The target is a bacterial transcriptional regulator.

Target sequence: MTKALPTRSCPVAAFQKMISGKYKLRIVWDLKDGPRRYGEIRSGLLRGSSGSAEITPRVLSRELKALTTSGLIDRKDFGEVPPKVEYRLTRKGKSFVPVVAAIREWGERHLGETVAPADAAE

Starting nanobody, numbered sequentially rather than by an antibody scheme: QVQLQESGGGLVQAGGSLRLSCAASEHTFDNPLMGWFRQAPGKEREFVAAIDWSSGNPYYADSVKGRFTISRDNAKRTQYLQMSSLKPEDTAVYYCAAAFDFDGNLKSSDFDYWGQGTQVTVSS

Folding the sequences together gives this model.
Amino acid sequence: MTKALPTRSCPVAAFQKMISGKYKLRIVWDLKDGPRRYGEIRSGLLRGSSGSAEITPRVLSRELKALTTSGLIDRKDFGEVPPKVEYRLTRKGKSFVPVVAAIREWGERHLGETVAPADAAE
Amino acid sequence: QVQLQESGGGLVQAGGSLRLSCAASEHTFDNPLMGWFRQAPGKEREFVAAIDWSSGNPYYADSVKGRFTISRDNAKRTQYLQMSSLKPEDTAVYYCAAAFDFDGNLKSSDFDYWGQGTQVTVSS
């Protein structure tokens, strides 16, 4: 049986692979307004979670490395004393922000019930 | 879970040299910050040196700059602290430490994993 001519994989499937995991879209969104240090990124993720859910340092580092490898963010170690390390969106990452914005708007419109009880209660 | 094991401590005369080693368990993270702190009796734990495993950039406390050198061996998952021109005030328990990343300061609170410590004693 002869295999069909090779083609590039589906762009949607490639996209799904790139953004897999719980935090990648949220990290990109949090970086839209400028560079952040590791602790600032972690704090932003915790503010978006209900209750005591907490991203572990291991998971956050893995997510940040994956985003860096995908070309969406850069990690810069300034080599200064005291040490300074920042994460920021690349040009590719910045071009992705409108996509995340659309996902956020769709979620607010169609998934707001999953968040509304906590906000509405008090 | 990362486990850290120090070795290489001991007694040395002032002006001498000593090399500390810290081996990490096989499940180390790809971009760890690794380093050394020390604590003399009755004093707070203080930063000595660190190395960013990703960039290779070393960082030193002012008190050891020019005398101590931190390095790494990725194949052995080991960091080294080469101490030279040792002084009696370098006497302390030295702790290996690791962090997944850091937020711009090299405080002990920024490190997630710690070794048990190794004694370094510098006699005058």

All structures and outcomes here are computational predictions, not experimental measurements.

## Trial 1: Position 32

Problem: The binder's Pro32, in CDR1, has no steady contact with the target. What does Pro32→Asn do?

Solution: The modelled interface improves, and this design becomes the template, the best so far and the basis for further mutations. Asn32 rests against target Arg75, and the backbone of binder Asp30 gains a hydrogen bond to target Ser61. Replacing the rigid proline may let the loop settle closer.

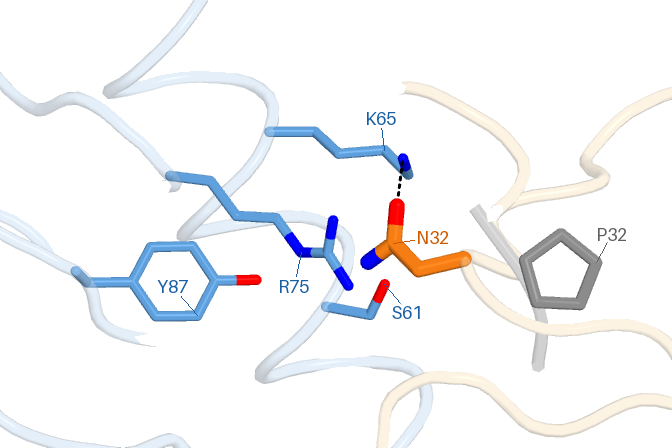
Pro32→Asn, with the old side chain gray, the new one orange, and target Ser61, Lys65, Arg75 and Tyr87 blue. Only one of the repeated predictions is pictured each time, with dashes for its possible hydrogen bonds; the description keeps to bonds found in a majority of the models.

## Trial 2: Position 101

Problem: In CDR3, binder Asp101 forms a salt bridge with target Arg75, hydrogen-bonds to Tyr87 and packs against Tyr38. How does Asp101→Phe fare?

Solution: It ranks far worse, so the template stays. No reliable pose emerges, but phenylalanine can supply neither the charge nor the hydrogen bond, which probably accounts for the drop.

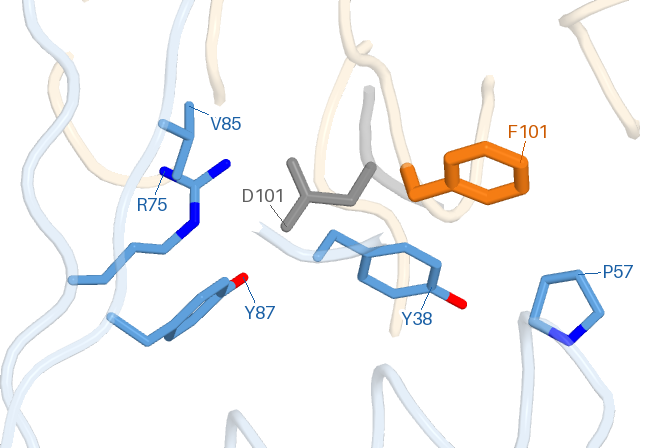
Asp101→Phe with target Tyr38, Arg75 and Tyr87.

## Trial 3: Position 55

Problem: Binder Ser55, in CDR2, touches target Asp77 and hydrogen-bonds to it. What follows from Ser55→Gly?

Solution: The mutation is predicted to impair binding and is dropped. The binder's placement becomes uncertain. Glycine removes the hydroxyl and adds backbone flexibility, either of which could unsettle CDR2 in this template.

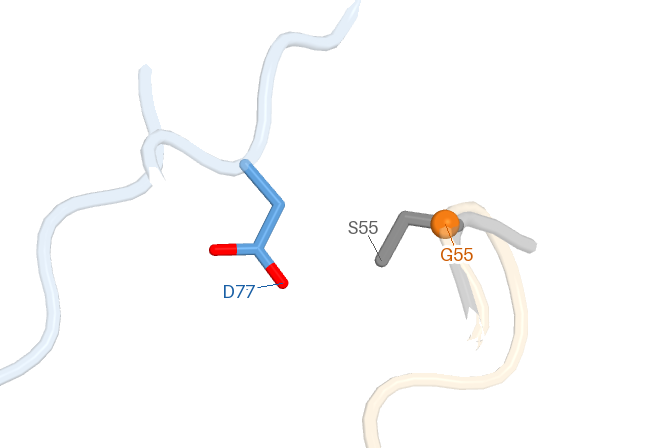
Ser55→Gly with target Asp77.

## Trial 4: Positions 55 and 59

Problem: Binder Ser55 and Tyr59 both hydrogen-bond to target Asp77, and the tyrosine also lies against target Gly79 and Pro83. What happens with Ser55→Ile plus Tyr59→Gly?

Solution: The modelled interface deteriorates sharply, and neither mutation is kept. No convincing pose is found. The loss of both hydroxyls and the aromatic ring is a likely cause, though the two effects cannot be separated.

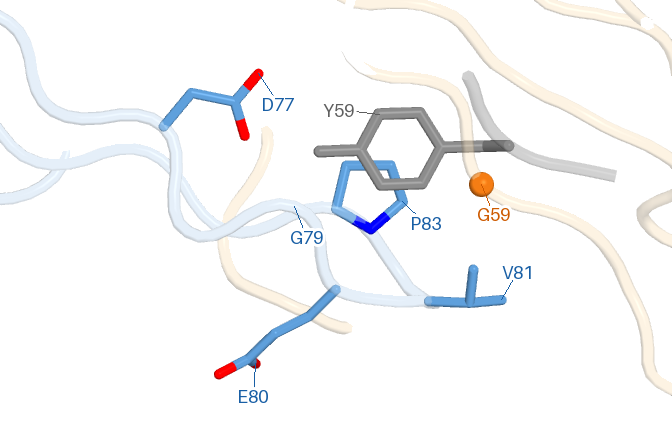
Tyr59→Gly with target Asp77, Gly79, Val81 and Pro83.

## Trial 5: Positions 100 and 103

Problem: In CDR3, binder Phe100 covers target Pro57, Arg58 and Ser61, while binder Asp103 forms a salt bridge with target Arg37. How do Phe100→Ile and Asp103→Lys rank together?

Solution: They rank far below the template and are discarded. Without a trustworthy pose, chemistry is the only guide: lysine could repel the arginine, and isoleucine may cover the helical patch less well than a flat ring.

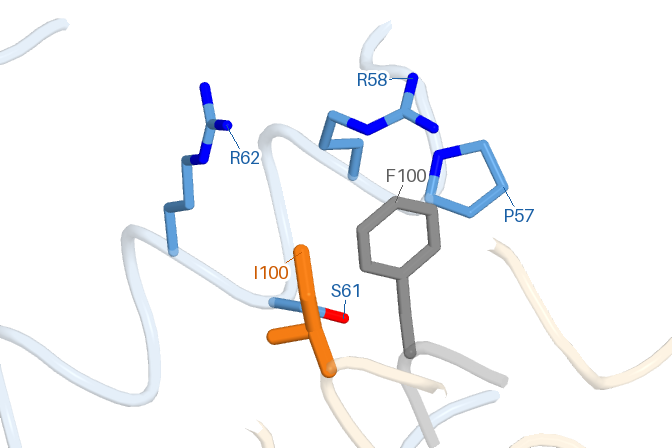
Phe100→Ile with target Pro57, Arg58 and Ser61.

## Trial 6: Positions 59 and 106

Problem: Binder Tyr59 and the CDR3 residue Leu106 both meet Pro83 in a target loop, and the tyrosine also engages target Asp77 and Gly79. What is the effect of Tyr59→Lys with Leu106→Ala?

Solution: The pair is predicted to impair binding severely, leaving the template unchanged. The complex cannot be modelled with confidence. Proline offers a nonpolar surface, and either mutation may take away packing around it.

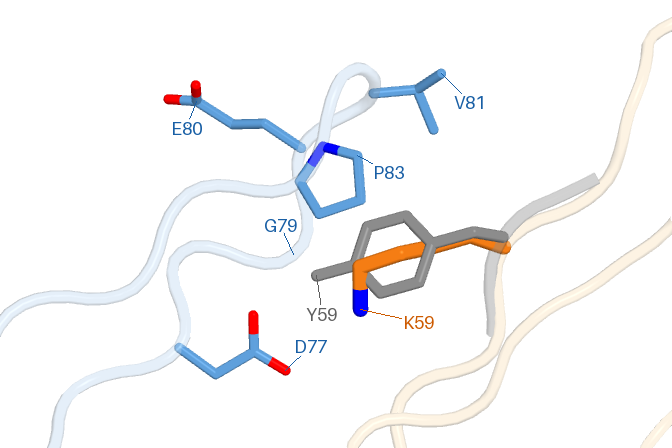
Tyr59→Lys with target Asp77, Gly79 and Pro83.

## Trial 7: Position 32

Problem: Binder Asn32 sits against the positively charged target Arg75. What does Asn32→Asp do?

Solution: The design ranks far worse, so Asn32 stays. There is no dependable pose to explain why. One possibility is that another negative charge is unwelcome where binder Asp52 and Asp101 already pair with that arginine.

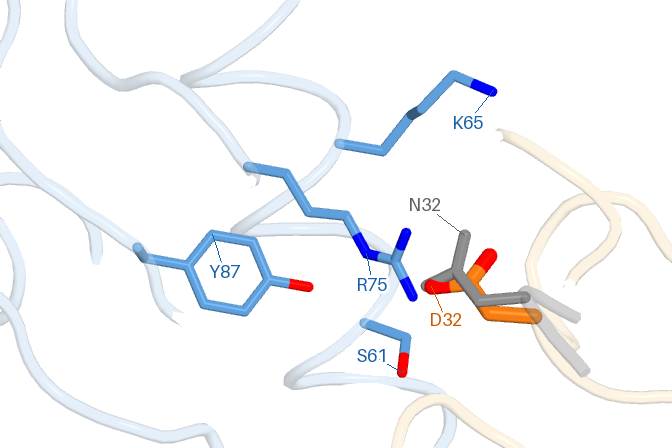
Asn32→Asp with target Lys65, Arg75 and Tyr87.

## Trial 8: Positions 32 and 57

Problem: Binder Asn32 touches target Arg75. Binder Asn57, in CDR2, hydrogen-bonds to target Asp77 and packs against it and Gly79. How does Asn32→Tyr with Asn57→Gln fare?

Solution: The modelled interface deteriorates greatly, and both asparagines are retained. The new contacts cannot be read reliably. Tyrosine may be too bulky, or the longer glutamine may misplace its amide.

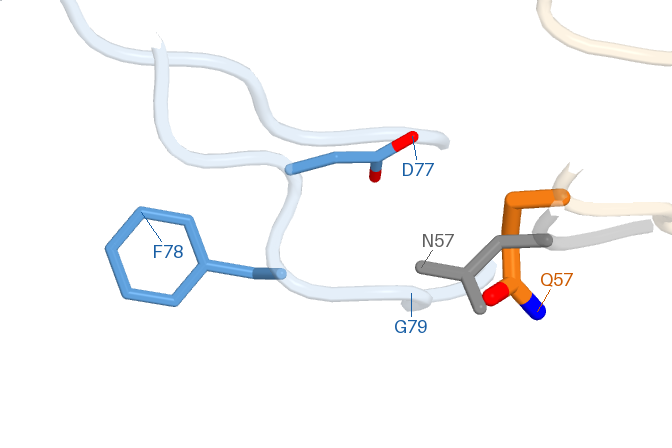
Asn57→Gln with target Asp77, Phe78 and Gly79.

## Trial 9: Positions 29 and 102

Problem: Binder Phe29, in CDR1, makes no lasting target contact, whereas binder Phe102, in CDR3, lies on target Pro83 and Val85. What comes of Phe29→Asp and Phe102→Leu?

Solution: This variant ranks worse and is set aside. Asp29 touches target Lys65 and hydrogen-bonds to it through the binder's backbone, while Leu102 keeps both of the old partners. These contacts do not explain the decline, although Phe29 may have supported its own loop.

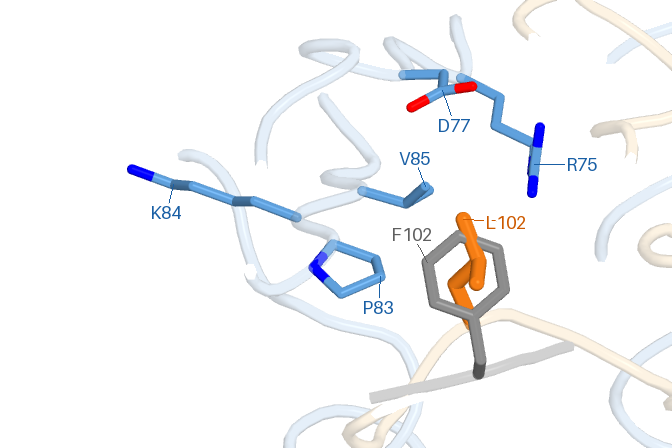
Phe102→Leu with target Pro83, Lys84 and Val85.

## Trial 10: Positions 101 and 106

Problem: Binder Asp101 engages target Tyr38, Arg75 and Tyr87, and binder Leu106 touches target Pro83. What happens when Asp101→Phe accompanies Leu106→Tyr?

Solution: Predicted binding is greatly impaired, and the template stands. No clear pose results. Asp101→Phe alone causes a large drop in trial 2, so this says little about Tyr106.

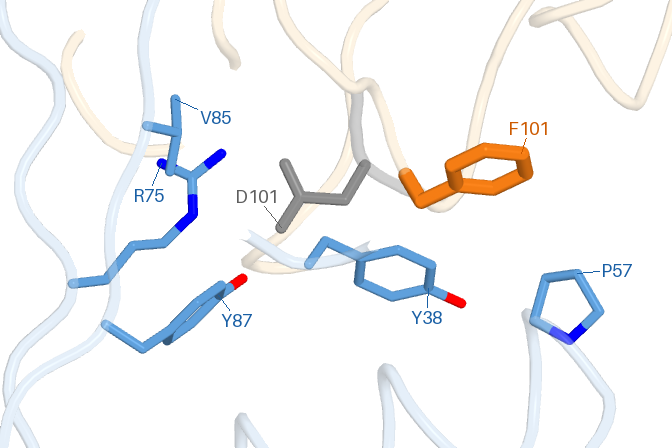
Asp101→Phe with target Tyr38, Arg75, Val85 and Tyr87.

## Trial 11: Positions 100 and 106

Problem: Binder Phe100 lies over target Pro57, Arg58 and Ser61, and binder Leu106 meets target Pro83. How do Phe100→Tyr and Leu106→Phe fare?

Solution: The design ranks better, and both mutations join Asn32 in the template. Each new ring keeps its predecessor's partners, and binder Tyr59 gains a hydrogen bond to the backbone of target Gly79. Tyrosine may suit the partly polar helical patch, and phenylalanine may fit the proline well, but neither can be credited alone.

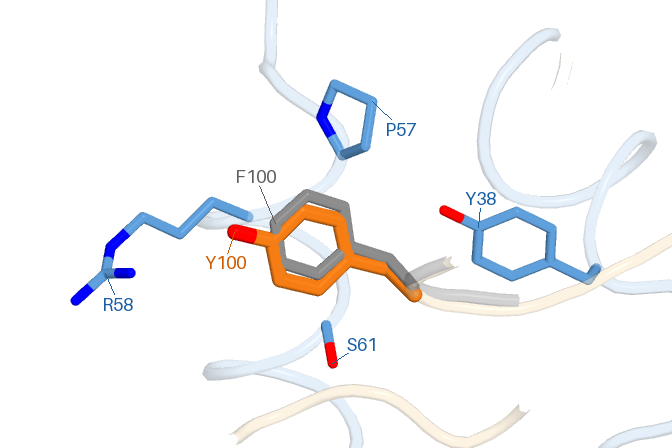
Phe100→Tyr with target Pro57, Arg58 and Ser61.

## Trial 12: Positions 30 and 57

Problem: The backbone of binder Asp30 hydrogen-bonds to target Ser61. Binder Asn57 hydrogen-bonds to both the backbone and side chain of target Asp77, and touches Gly79. What do Asp30→Glu and Asn57→Phe do?

Solution: The modelled interface deteriorates, so neither is carried forward. Glu30 only grazes target Ser61 and Lys65, and Phe57 retains just Gly79. Binder Ser55 also stops packing against target Asp77, and binder Tyr59 loses its bond to target Gly79. The thinner hydrogen-bond network is a plausible cause.

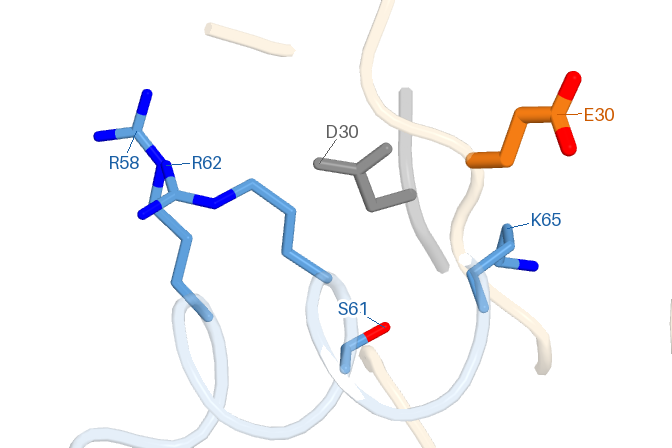
Asp30→Glu with target Ser61 and Lys65.

## Trial 13: Position 101

Problem: With Tyr100 and Phe106 in place, binder Asp101 still contacts target Tyr38, Arg75 and Tyr87. How does Asp101→Phe rank in this setting?

Solution: It ranks far worse and is not adopted. Again the binder finds no well-defined position, suggesting that the revised CDR3 still relies on the aspartate's salt bridge and hydrogen bond.

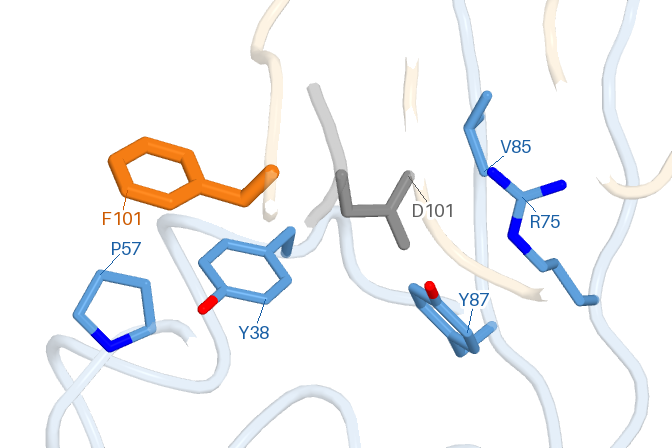
Asp101→Phe with target Tyr38, Pro57, Arg75 and Tyr87.

## Trial 14: Positions 52 and 102

Problem: Binder Asp52, in CDR2, forms a salt bridge with target Arg75 but also touches the like-charged Asp77. Binder Phe102 packs against target Pro83 and Val85. What results from Asp52→Phe with Phe102→Lys?

Solution: The mutations are predicted to impair binding greatly, and both are dropped. No credible pose is available. Placing a charged lysine on a nonpolar patch may be costly, though a contribution from Phe52 cannot be excluded.

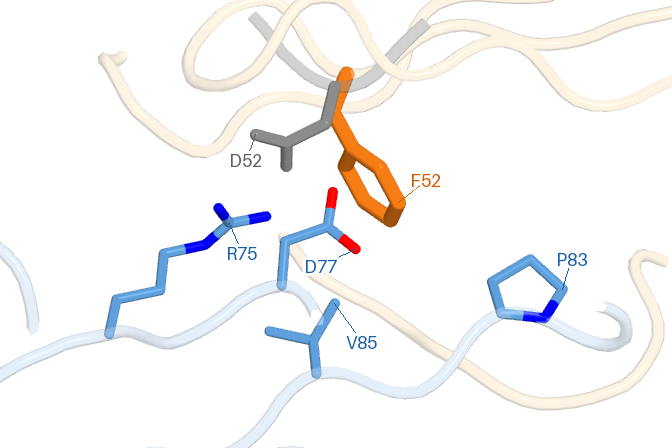
Asp52→Phe with target Arg75, Asp77, Pro83 and Val85.

## Trial 15: Positions 32 and 52

Problem: In this template, binder Asn32 hydrogen-bonds to target Lys65 and touches Arg75. Binder Asp52 pairs with that arginine next to target Asp77. What is the effect of Asn32→Gln with Asp52→Trp?

Solution: The modelled interface improves, making this the new template. The pose shifts: Trp52 lies on target Pro83 and Val85, while Gln32 has no steady partner. Binder Glu26 gains a salt bridge with target Arg58, and binder Asn31 and Tyr59 reach target Arg75 and Val81, respectively. Binder Asp30 loses its bond to target Ser61, and binder Ser55 lets go of target Asp77.

Added nonpolar packing and relief of charge repulsion may outweigh the lost polar contacts, but neither mutation is tested alone.

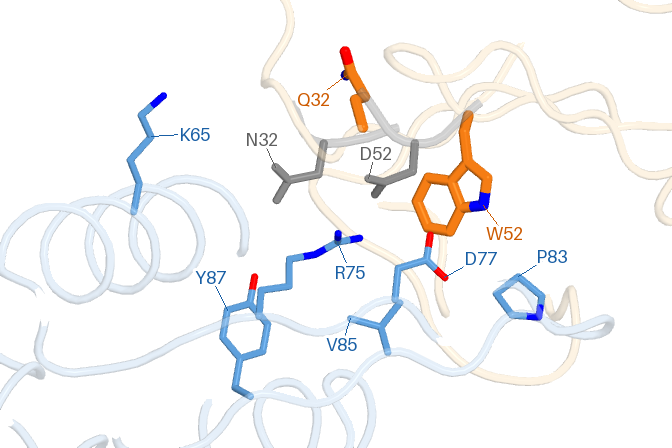
Asp52→Trp and Asn32→Gln with target Lys65, Arg75, Asp77, Pro83 and Val85.

## Trial 16: Positions 32 and 101

Problem: Binder Gln32 lacks a stable target contact, and binder Asp101 still meets target Tyr38, Arg75 and Tyr87. How does Gln32→Asn with Asp101→Phe fare?

Solution: The result ranks far worse, and the template is retained. The pose is unresolved. Given trials 2 and 13, losing Asp101 is the likelier cause, although the effect of Asn32 here is not isolated.

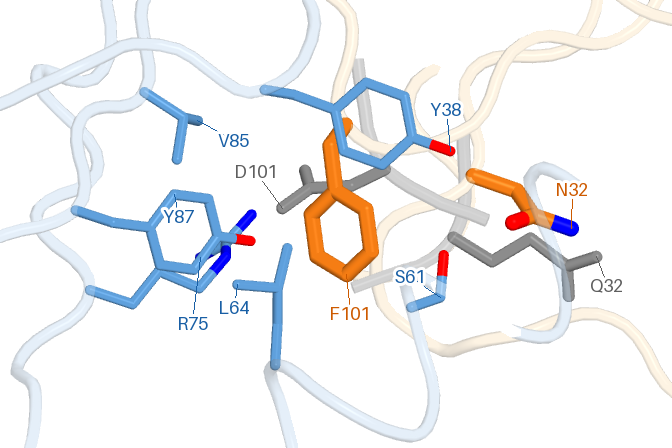
Asp101→Phe and Gln32→Asn with target Tyr38, Ser61, Arg75 and Tyr87.

## What the target wants

The best design comes from trial 15 and carries Pro32→Gln, Asp52→Trp, Phe100→Tyr and Leu106→Phe. It ranks far better than the start, and its interface is predicted with moderate confidence.

Final sequence: QVQLQESGGGLVQAGGSLRLSCAASEHTFDNQLMGWFRQAPGKEREFVAAIWWSSGNPYYADSVKGRFTISRDNAKRTQYLQMSSLKPEDTAVYYCAAAYDFDGNFKSSDFDYWGQGTQVTVSS

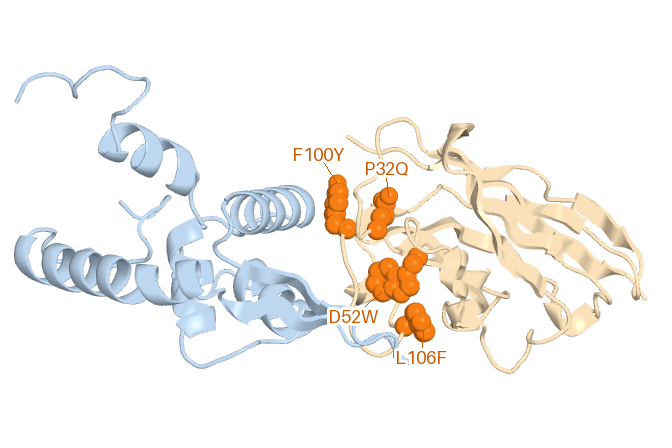
The final complex, with the target pale blue, the binder pale orange and side chains that differ from the start as orange spheres.

The predictions most clearly favor keeping binder Asp101 against target Arg75 and Tyr87, although phenylalanine is the only alternative tried. Further acidic residues complement the target's positive charges: in the final model, binder Glu26, Asp30, Asp103 and Asp112 pair with target Arg58, Lys65, Arg37 and Arg42, respectively.

They also favor aromatic packing, with binder Trp52, Tyr59 and Phe106 around target Pro83, binder Tyr100 over target Pro57, Arg58 and Ser61, and binder Phe102 retained. At binder position 32, the better designs carry a neutral amide.

In the templates tested, the predictions argue against phenylalanine at binder position 101, aspartate at 32 and glycine at 55. With less certainty, because the mutations come in pairs, they also discourage lysine at 59, 102 or 103, larger replacements for Asn57, and removing the rings at 59, 100 or 102.